Biochemist: How does a binder cover a surface where exposed leucines and aromatic rings lie among acids, lysines and glutamines? That is the problem posed by this site on a phage head-tail adaptor protein from Bacillus.

The target sequence is: MPSKRPDISGLNKRITFLKQTQGKDSYGAPTMVYKEVTSCWASVESQQLKEFITTYGTELQNIITFLIRSKQRVPITDDMMISFQGQKYKIVEIQPDLKSSMYDLIVAKAVS

The starting minibinder, 76 residues long, is: SAAERFARQLRAQVDARSRELERAVRAGKGRLTPIERMALRGTAAILKIMARHLADPRVRRARLRQLERLERELDQ

Structure prediction before any mutation:
Amino acid sequence: MPSKRPDISGLNKRITFLKQTQGKDSYGAPTMVYKEVTSCWASVESQQLKEFITTYGTELQNIITFLIRSKQRVPITDDMMISFQGQKYKIVEIQPDLKSSMYDLIVAKAVS
Amino acid sequence: SAAERFARQLRAQVDARSRELERAVRAGKGRLTPIERMALRGTAAILKIMARHLADPRVRRARLRQLERLERELDQ
């Protein structure tokens, strides 16, 4: 019976979505802070681009994709950041799968 | 020069990976699972970003049109 959901090992990395919100610094003045919105499993792909552009650094370094399930606890929006393995990523584009509505593709770029 | 070497390496990688993507799209037509199809869309998205950095504007435009066509085929 081949009706099972995709193997969880395909979405085997944990990522966290962050959103910038207004907070206060230690002096009570307004500042912007990142707050966790939700976390989910993702498939992550990045390494092939970095390996061939090591000599002549460009904006092409540190591009990564996250593939996530479309159903999430809260809507994922492109003003959010992704935290993955201690690195923050700015969302460049979200491509929903209009054909099946099972997965969303997120293209992201590491921030320094 | 380093800049010329980078331009040749980038073009070579974009060309090779675009051919590989096109073969995968054609071989899987009608048989791709949703996760496989979206993985190929991720490859196309990365290649479009790379292609925008190609030095020759005619090659850049042609590659972007090819990649956009492949994305449309994946959605059919």

Structural biologist: It has to bury the greasy groups without stranding the polar ones. Every structure and outcome here is computed rather than measured.

Biochemist: Would ordering A45K give me a better binder than I have now?

Structural biologist: No, it is predicted to be far worse. A45, on the binder's second helix, just grazes target Q95 and V107, and with lysine no reliable complex emerges. There may be too little room for a long, charged chain. The start remains the working design.

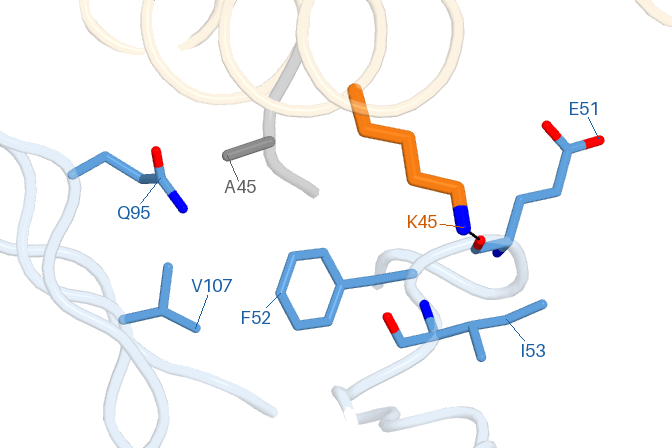
Binder A45K with target Q95 and V107, showing the old side chain in gray, the new in orange and target residues in blue. These views use one predicted model apiece and draw its polar contacts as dashes; only those that persist from model to model count as bonds in the text.

Biochemist: Is binding lost with R37Q and H53F together?

Structural biologist: Yes, predicted binding declines, so neither is kept. Both sit on the second helix. Glutamine still lies against target K99 but gives up arginine's salt bridge to target D97, while phenylalanine meets target L60 as histidine does. The lost bridge is a plausible cause, though this step cannot separate the substitutions.

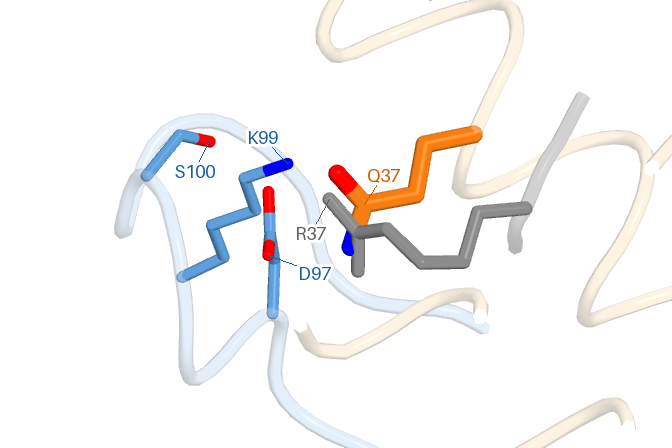
Binder R37Q with target D97, K99 and S100.

Biochemist: Is it true that A39K would leave binding unaffected?

Structural biologist: No, binding is predicted to rise, and A39K enters the working design. On the second helix, alanine only brushes target L67, whereas lysine also comes near target G10, S43 and E45. These contacts are faint, but a positive charge near that glutamate may help.

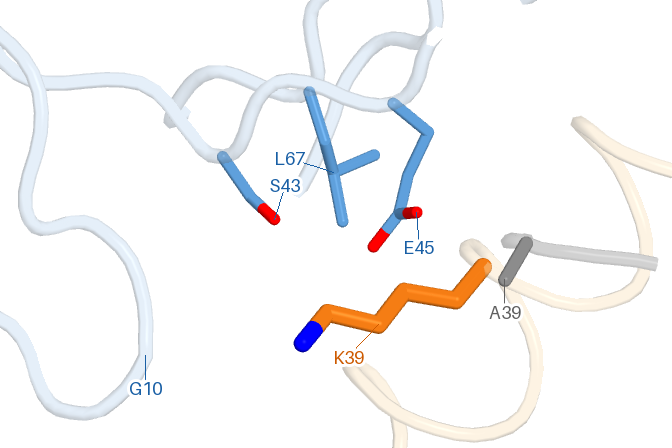
Binder A39K with target G10, S43, E45 and L67.

Biochemist: Does M38L reduce affinity?

Structural biologist: Yes, it reduces predicted affinity, so methionine stays. Leucine keeps this second-helix position against target L67 and D97 and adds target Y103, but binder P34 loses target S100 and M102. Perhaps the branched chain seats the helix differently from flexible methionine.

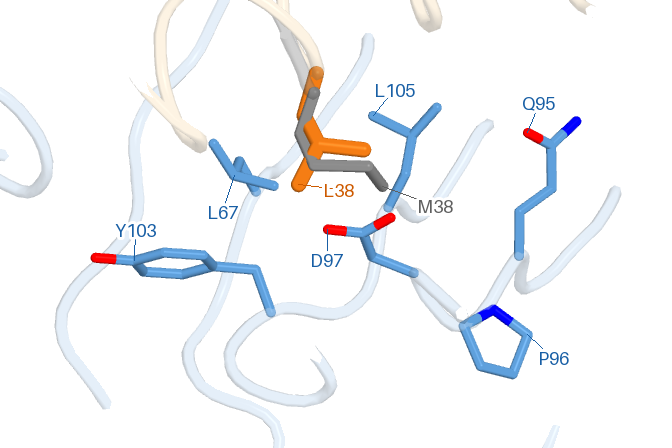
Binder M38L with target L67, D97, Y103 and L105.

Biochemist: Would P34A give me a better binder?

Structural biologist: No, an equivalent one is predicted, and proline stays. Near the start of the second helix, it rests on target S100, M102 and Y103. Alanine retains only Y103, so the other contacts seem dispensable, and their loss alone probably doesn't explain M38L.

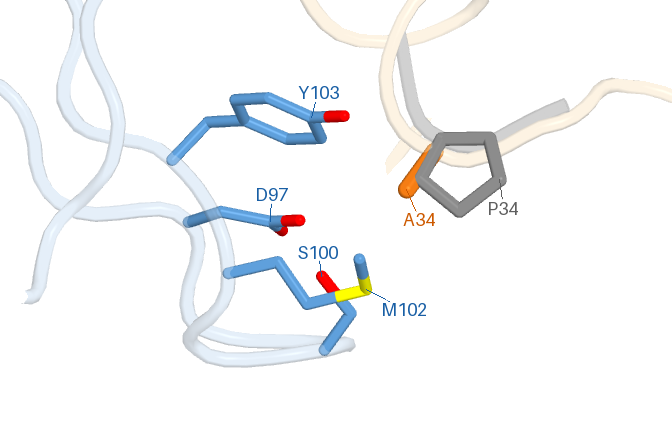
Binder P34A with target S100, M102 and Y103.

Biochemist: Is binding lost with R37E?

Structural biologist: Yes, modelled binding declines, and arginine is retained. Arginine pairs with target D97 while sitting near the like charge of target K99. Glutamate reverses this, pairing with K99 beside D97, and binder H53 picks up target E59. Both replacements tried at binder position 37 lose the D97 bridge, which suggests that it is the more useful pairing.

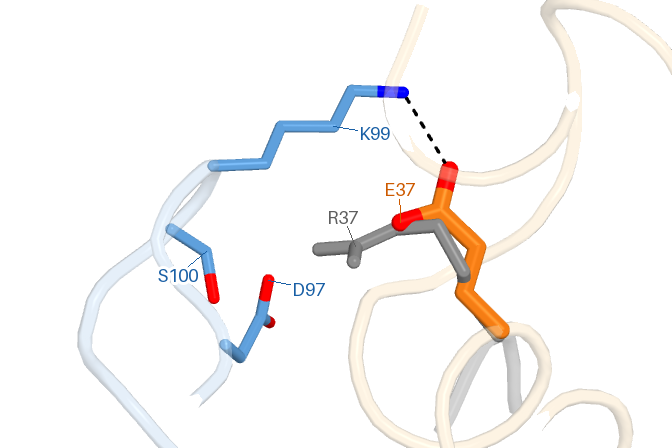
Binder R37E with target D97, K99 and S100.

Biochemist: Would M50F leave binding unaffected?

Structural biologist: No, computed binding rises, and M50F joins the working design. Methionine, late in the second helix, touches target L49, while phenylalanine spans target L49 and L60. Binder F6 also gains target G57. The broad ring probably covers the two leucines more completely.

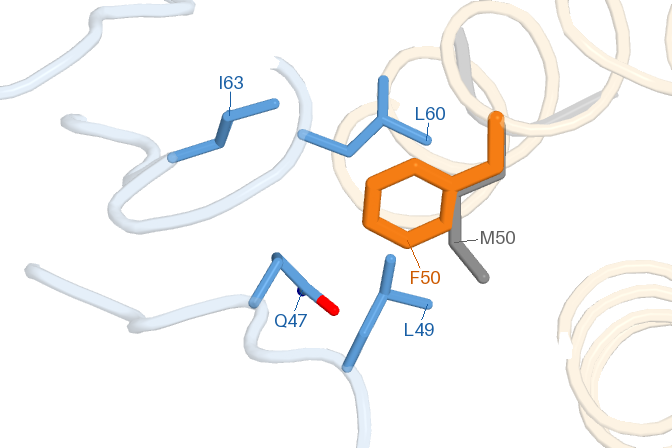
Binder M50F with target Q47, L49, L60 and I63.

Biochemist: Does combining P34L and H53Y reduce affinity?

Structural biologist: Yes, predicted affinity falls sharply, and both are dropped. Leucine keeps only target Y103 among proline's partners, and tyrosine leaves target L60 to lie against target E59 and hydrogen-bond to it. Binder I35 loses target L11, while binder R41 gains target L105. Changes at both ends of the helix may shift its seating, but neither substitution can be blamed alone.

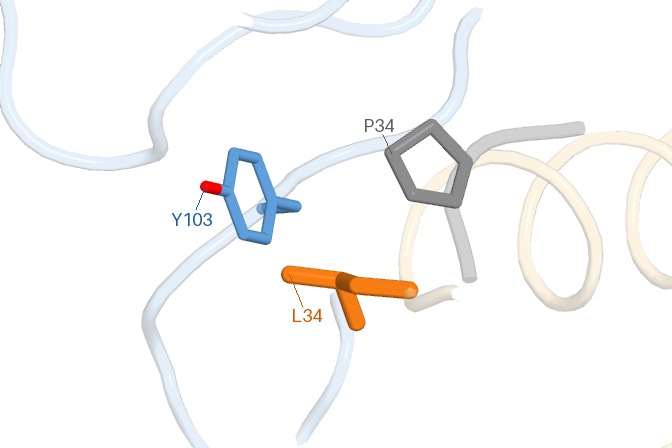
Binder P34L with target Y103, the old binder laid onto the new pose.

Biochemist: Would ordering A3G improve on the working design?

Structural biologist: No, it is predicted to be equivalent, so alanine stays. Removing this first-helix methyl group leaves only a glancing contact with target Y56. Elsewhere binder K39 forms a salt bridge with target E45, without a net gain.

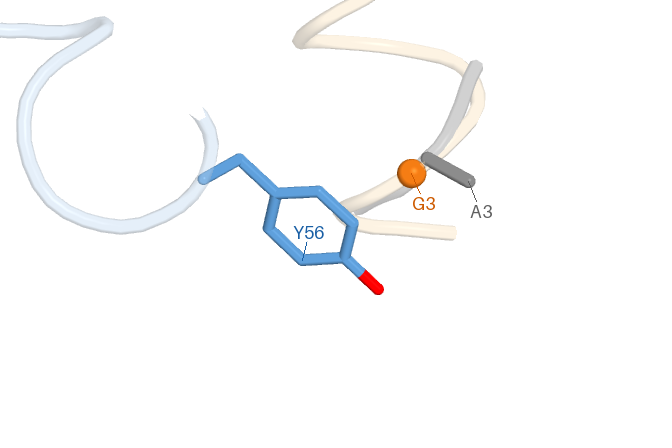
Binder A3G with target Y56.

Biochemist: Is binding lost with A3Y?

Structural biologist: No, predicted binding is preserved, and the working design stands. Tyrosine rests on target Y56 just as alanine does. With glycine also tolerated, size seems to matter little here.

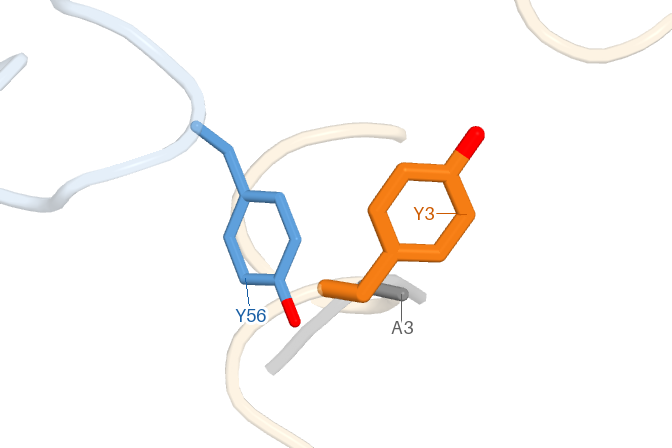
Binder A3Y with target Y56.

Biochemist: Is it true that I35L with F50W would leave binding unaffected?

Structural biologist: No, binding is expected to rise, and both are carried forward. Leucine, early in the second helix, keeps target L67 and Y103 and trades target L11 for G10. Tryptophan keeps target L49 and L60, extends to target Q47 and Q48, and hydrogen-bonds to the L60 backbone, using a ring NH that phenylalanine lacks. Binder K39 also settles against target L67. Either substitution, or both, could supply the gain.

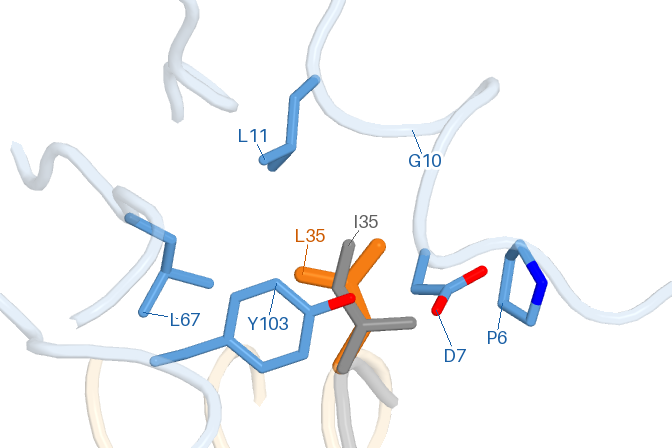
Binder I35L with target G10, L11, L67 and Y103.

Biochemist: Does R5L reduce affinity?

Structural biologist: No, it leaves predicted affinity as it is, and it isn't adopted. Arginine on the first helix skims target F52, whereas leucine lies against target I53. That hydrophobic contact apparently adds little.

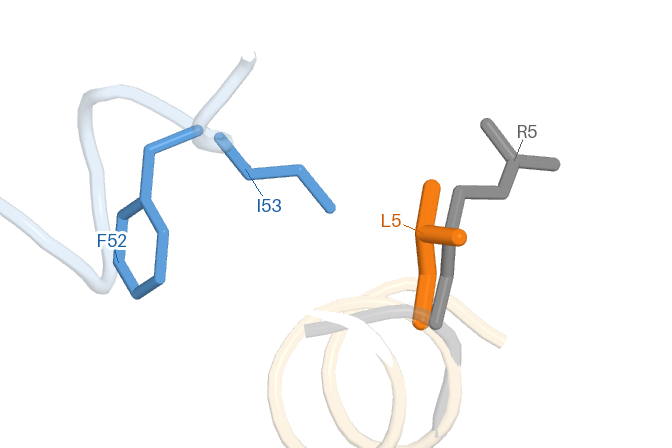
Binder R5L with target F52 and I53.

Biochemist: Would R17V plus Q76M give me a better binder?

Structural biologist: No, the prediction is an equivalent binder, so neither is kept. On the first helix, valine gives up arginine's hydrogen bonds to target Q47 and the target Q48 backbone, and binder T43 loses its bond to Q47 too. In possible compensation, binder Q13 bonds to the Q48 backbone and binder K39 leans on target E45. The binder's terminal residue keeps its backbone hydrogen bond to target K99 with either side chain.

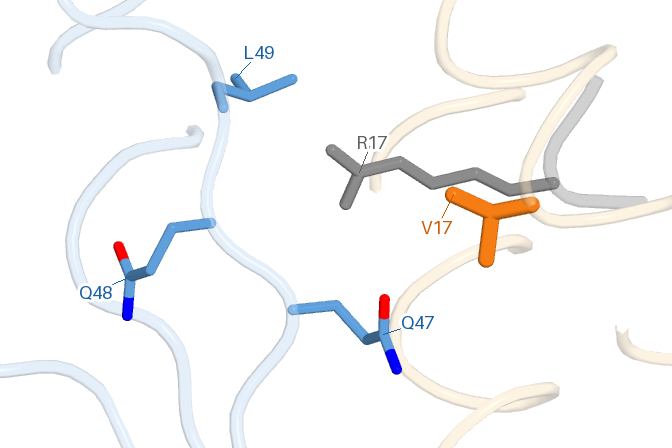
Binder R17V with target Q47, Q48 and L49.

Biochemist: Is binding lost with R17K and R41F?

Structural biologist: Yes, computed binding declines, and both arginines stay. Lysine still bonds to target Q47 but misses the target Q48 backbone, and binder T43 again loses Q47. On the second helix, phenylalanine cannot make arginine's hydrogen bond to target Q95 and hardly reaches it or target L105. The tolerance of the previous step makes R41F a suspect, but no variant isolates it.

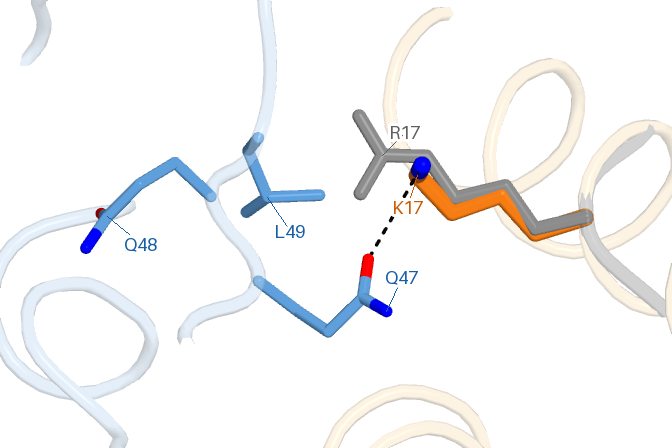
Binder R17K with target Q47, Q48 and L49.

Biochemist: Would K39R leave binding unaffected?

Structural biologist: Yes, predicted binding is essentially unaffected, and lysine stays. Both residues form a salt bridge with target E45 and contact target L67. Arginine adds hydrogen bonds to target S43 and the target G10 backbone for no evident benefit, so their shared charge and reach may be what counts.

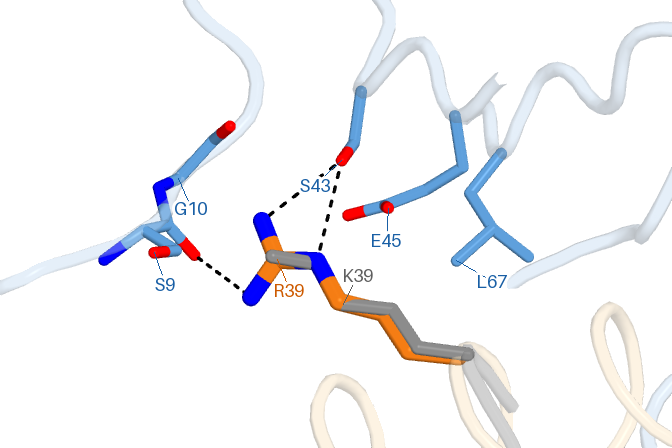
Binder K39R with target G10, S43, E45 and L67.

Biochemist: Does Q13D reduce affinity?

Structural biologist: No, modelled affinity is about the same, and glutamine is retained. At this first-helix position, aspartate likewise lies against target L49 and K50 and bonds to the K50 backbone. Binder Q9 loses target F52 and binder T43 loses its bond to target Q47, at no apparent cost.

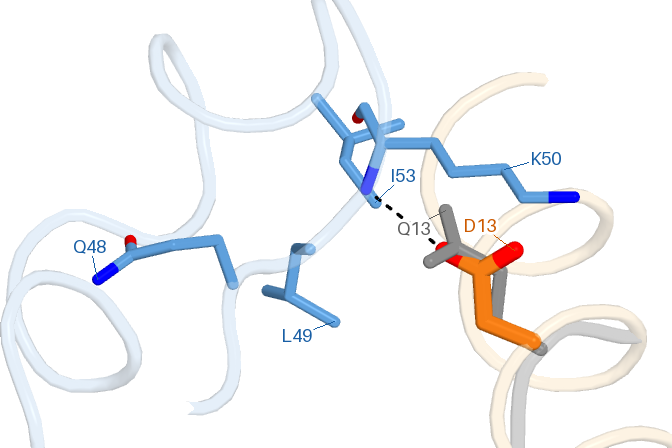
Binder Q13D with target Q48, L49, K50 and I53.

Biochemist: Would ordering Q13A give me a better binder?

Structural biologist: No, an equivalent one is predicted, so the working design is unchanged. Alanine loses target K50, including the hydrogen bond, and only grazes target L49, which binder L10 also releases. The contacts don't explain why this costs so little.

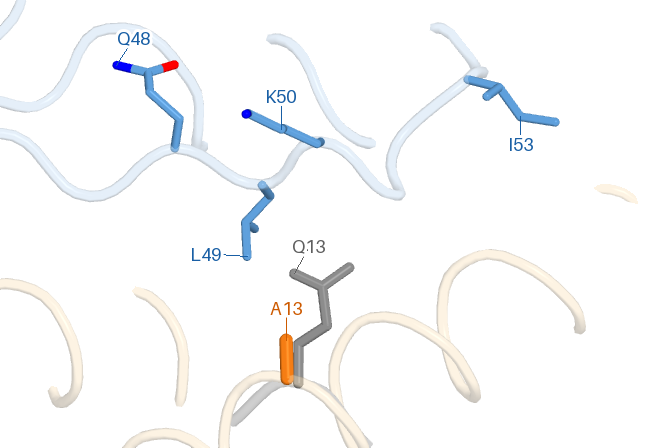
Binder Q13A with target Q48, L49, K50 and I53.

Biochemist: Which design comes out best overall?

Structural biologist: The one carrying I35L, A39K and M50W, the last reached through phenylalanine. It is predicted to bind far better than the start, with a confidently modelled interface.

Its sequence is: SAAERFARQLRAQVDARSRELERAVRAGKGRLTPLERMKLRGTAAILKIWARHLADPRVRRARLRQLERLERELDQ

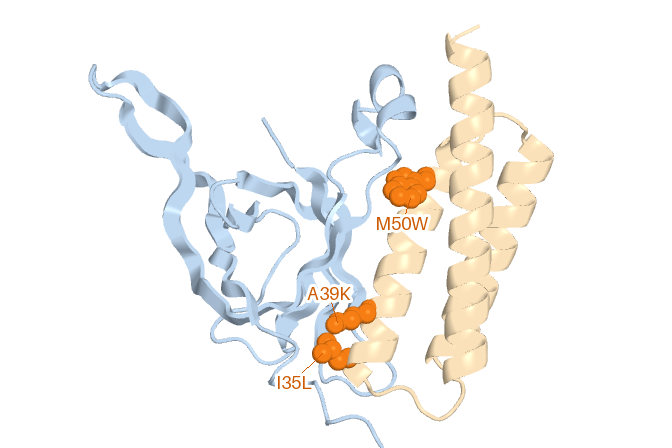
The whole final complex, with the target pale blue, the binder pale orange and side chains that differ from the start as orange spheres.

Biochemist: So what does this target want from a binder?

Structural biologist: The predictions favor a second helix that combines hydrophobic cover with well-placed positive charges. That means a large aromatic at binder position 50 over target L49 and L60, lysine or arginine at 39 near target E45, and arginine at 37 paired with target D97. They prefer methionine to leucine at binder position 38, against target L67. The best design also has leucine at 35 on target L67 and Y103, and arginine at 41 bonded to target Q95, although those positions change only in paired substitutions.

The predictions argue against lysine in place of the small binder A45, against glutamate at binder position 37, and against the pairs R37Q with H53F, P34L with H53Y, and R17K with R41F. Binder positions 3, 5, 13 and 17 on the first helix tolerate varied side chains without a predicted gain, so the choices that appear to matter most lie along the second helix.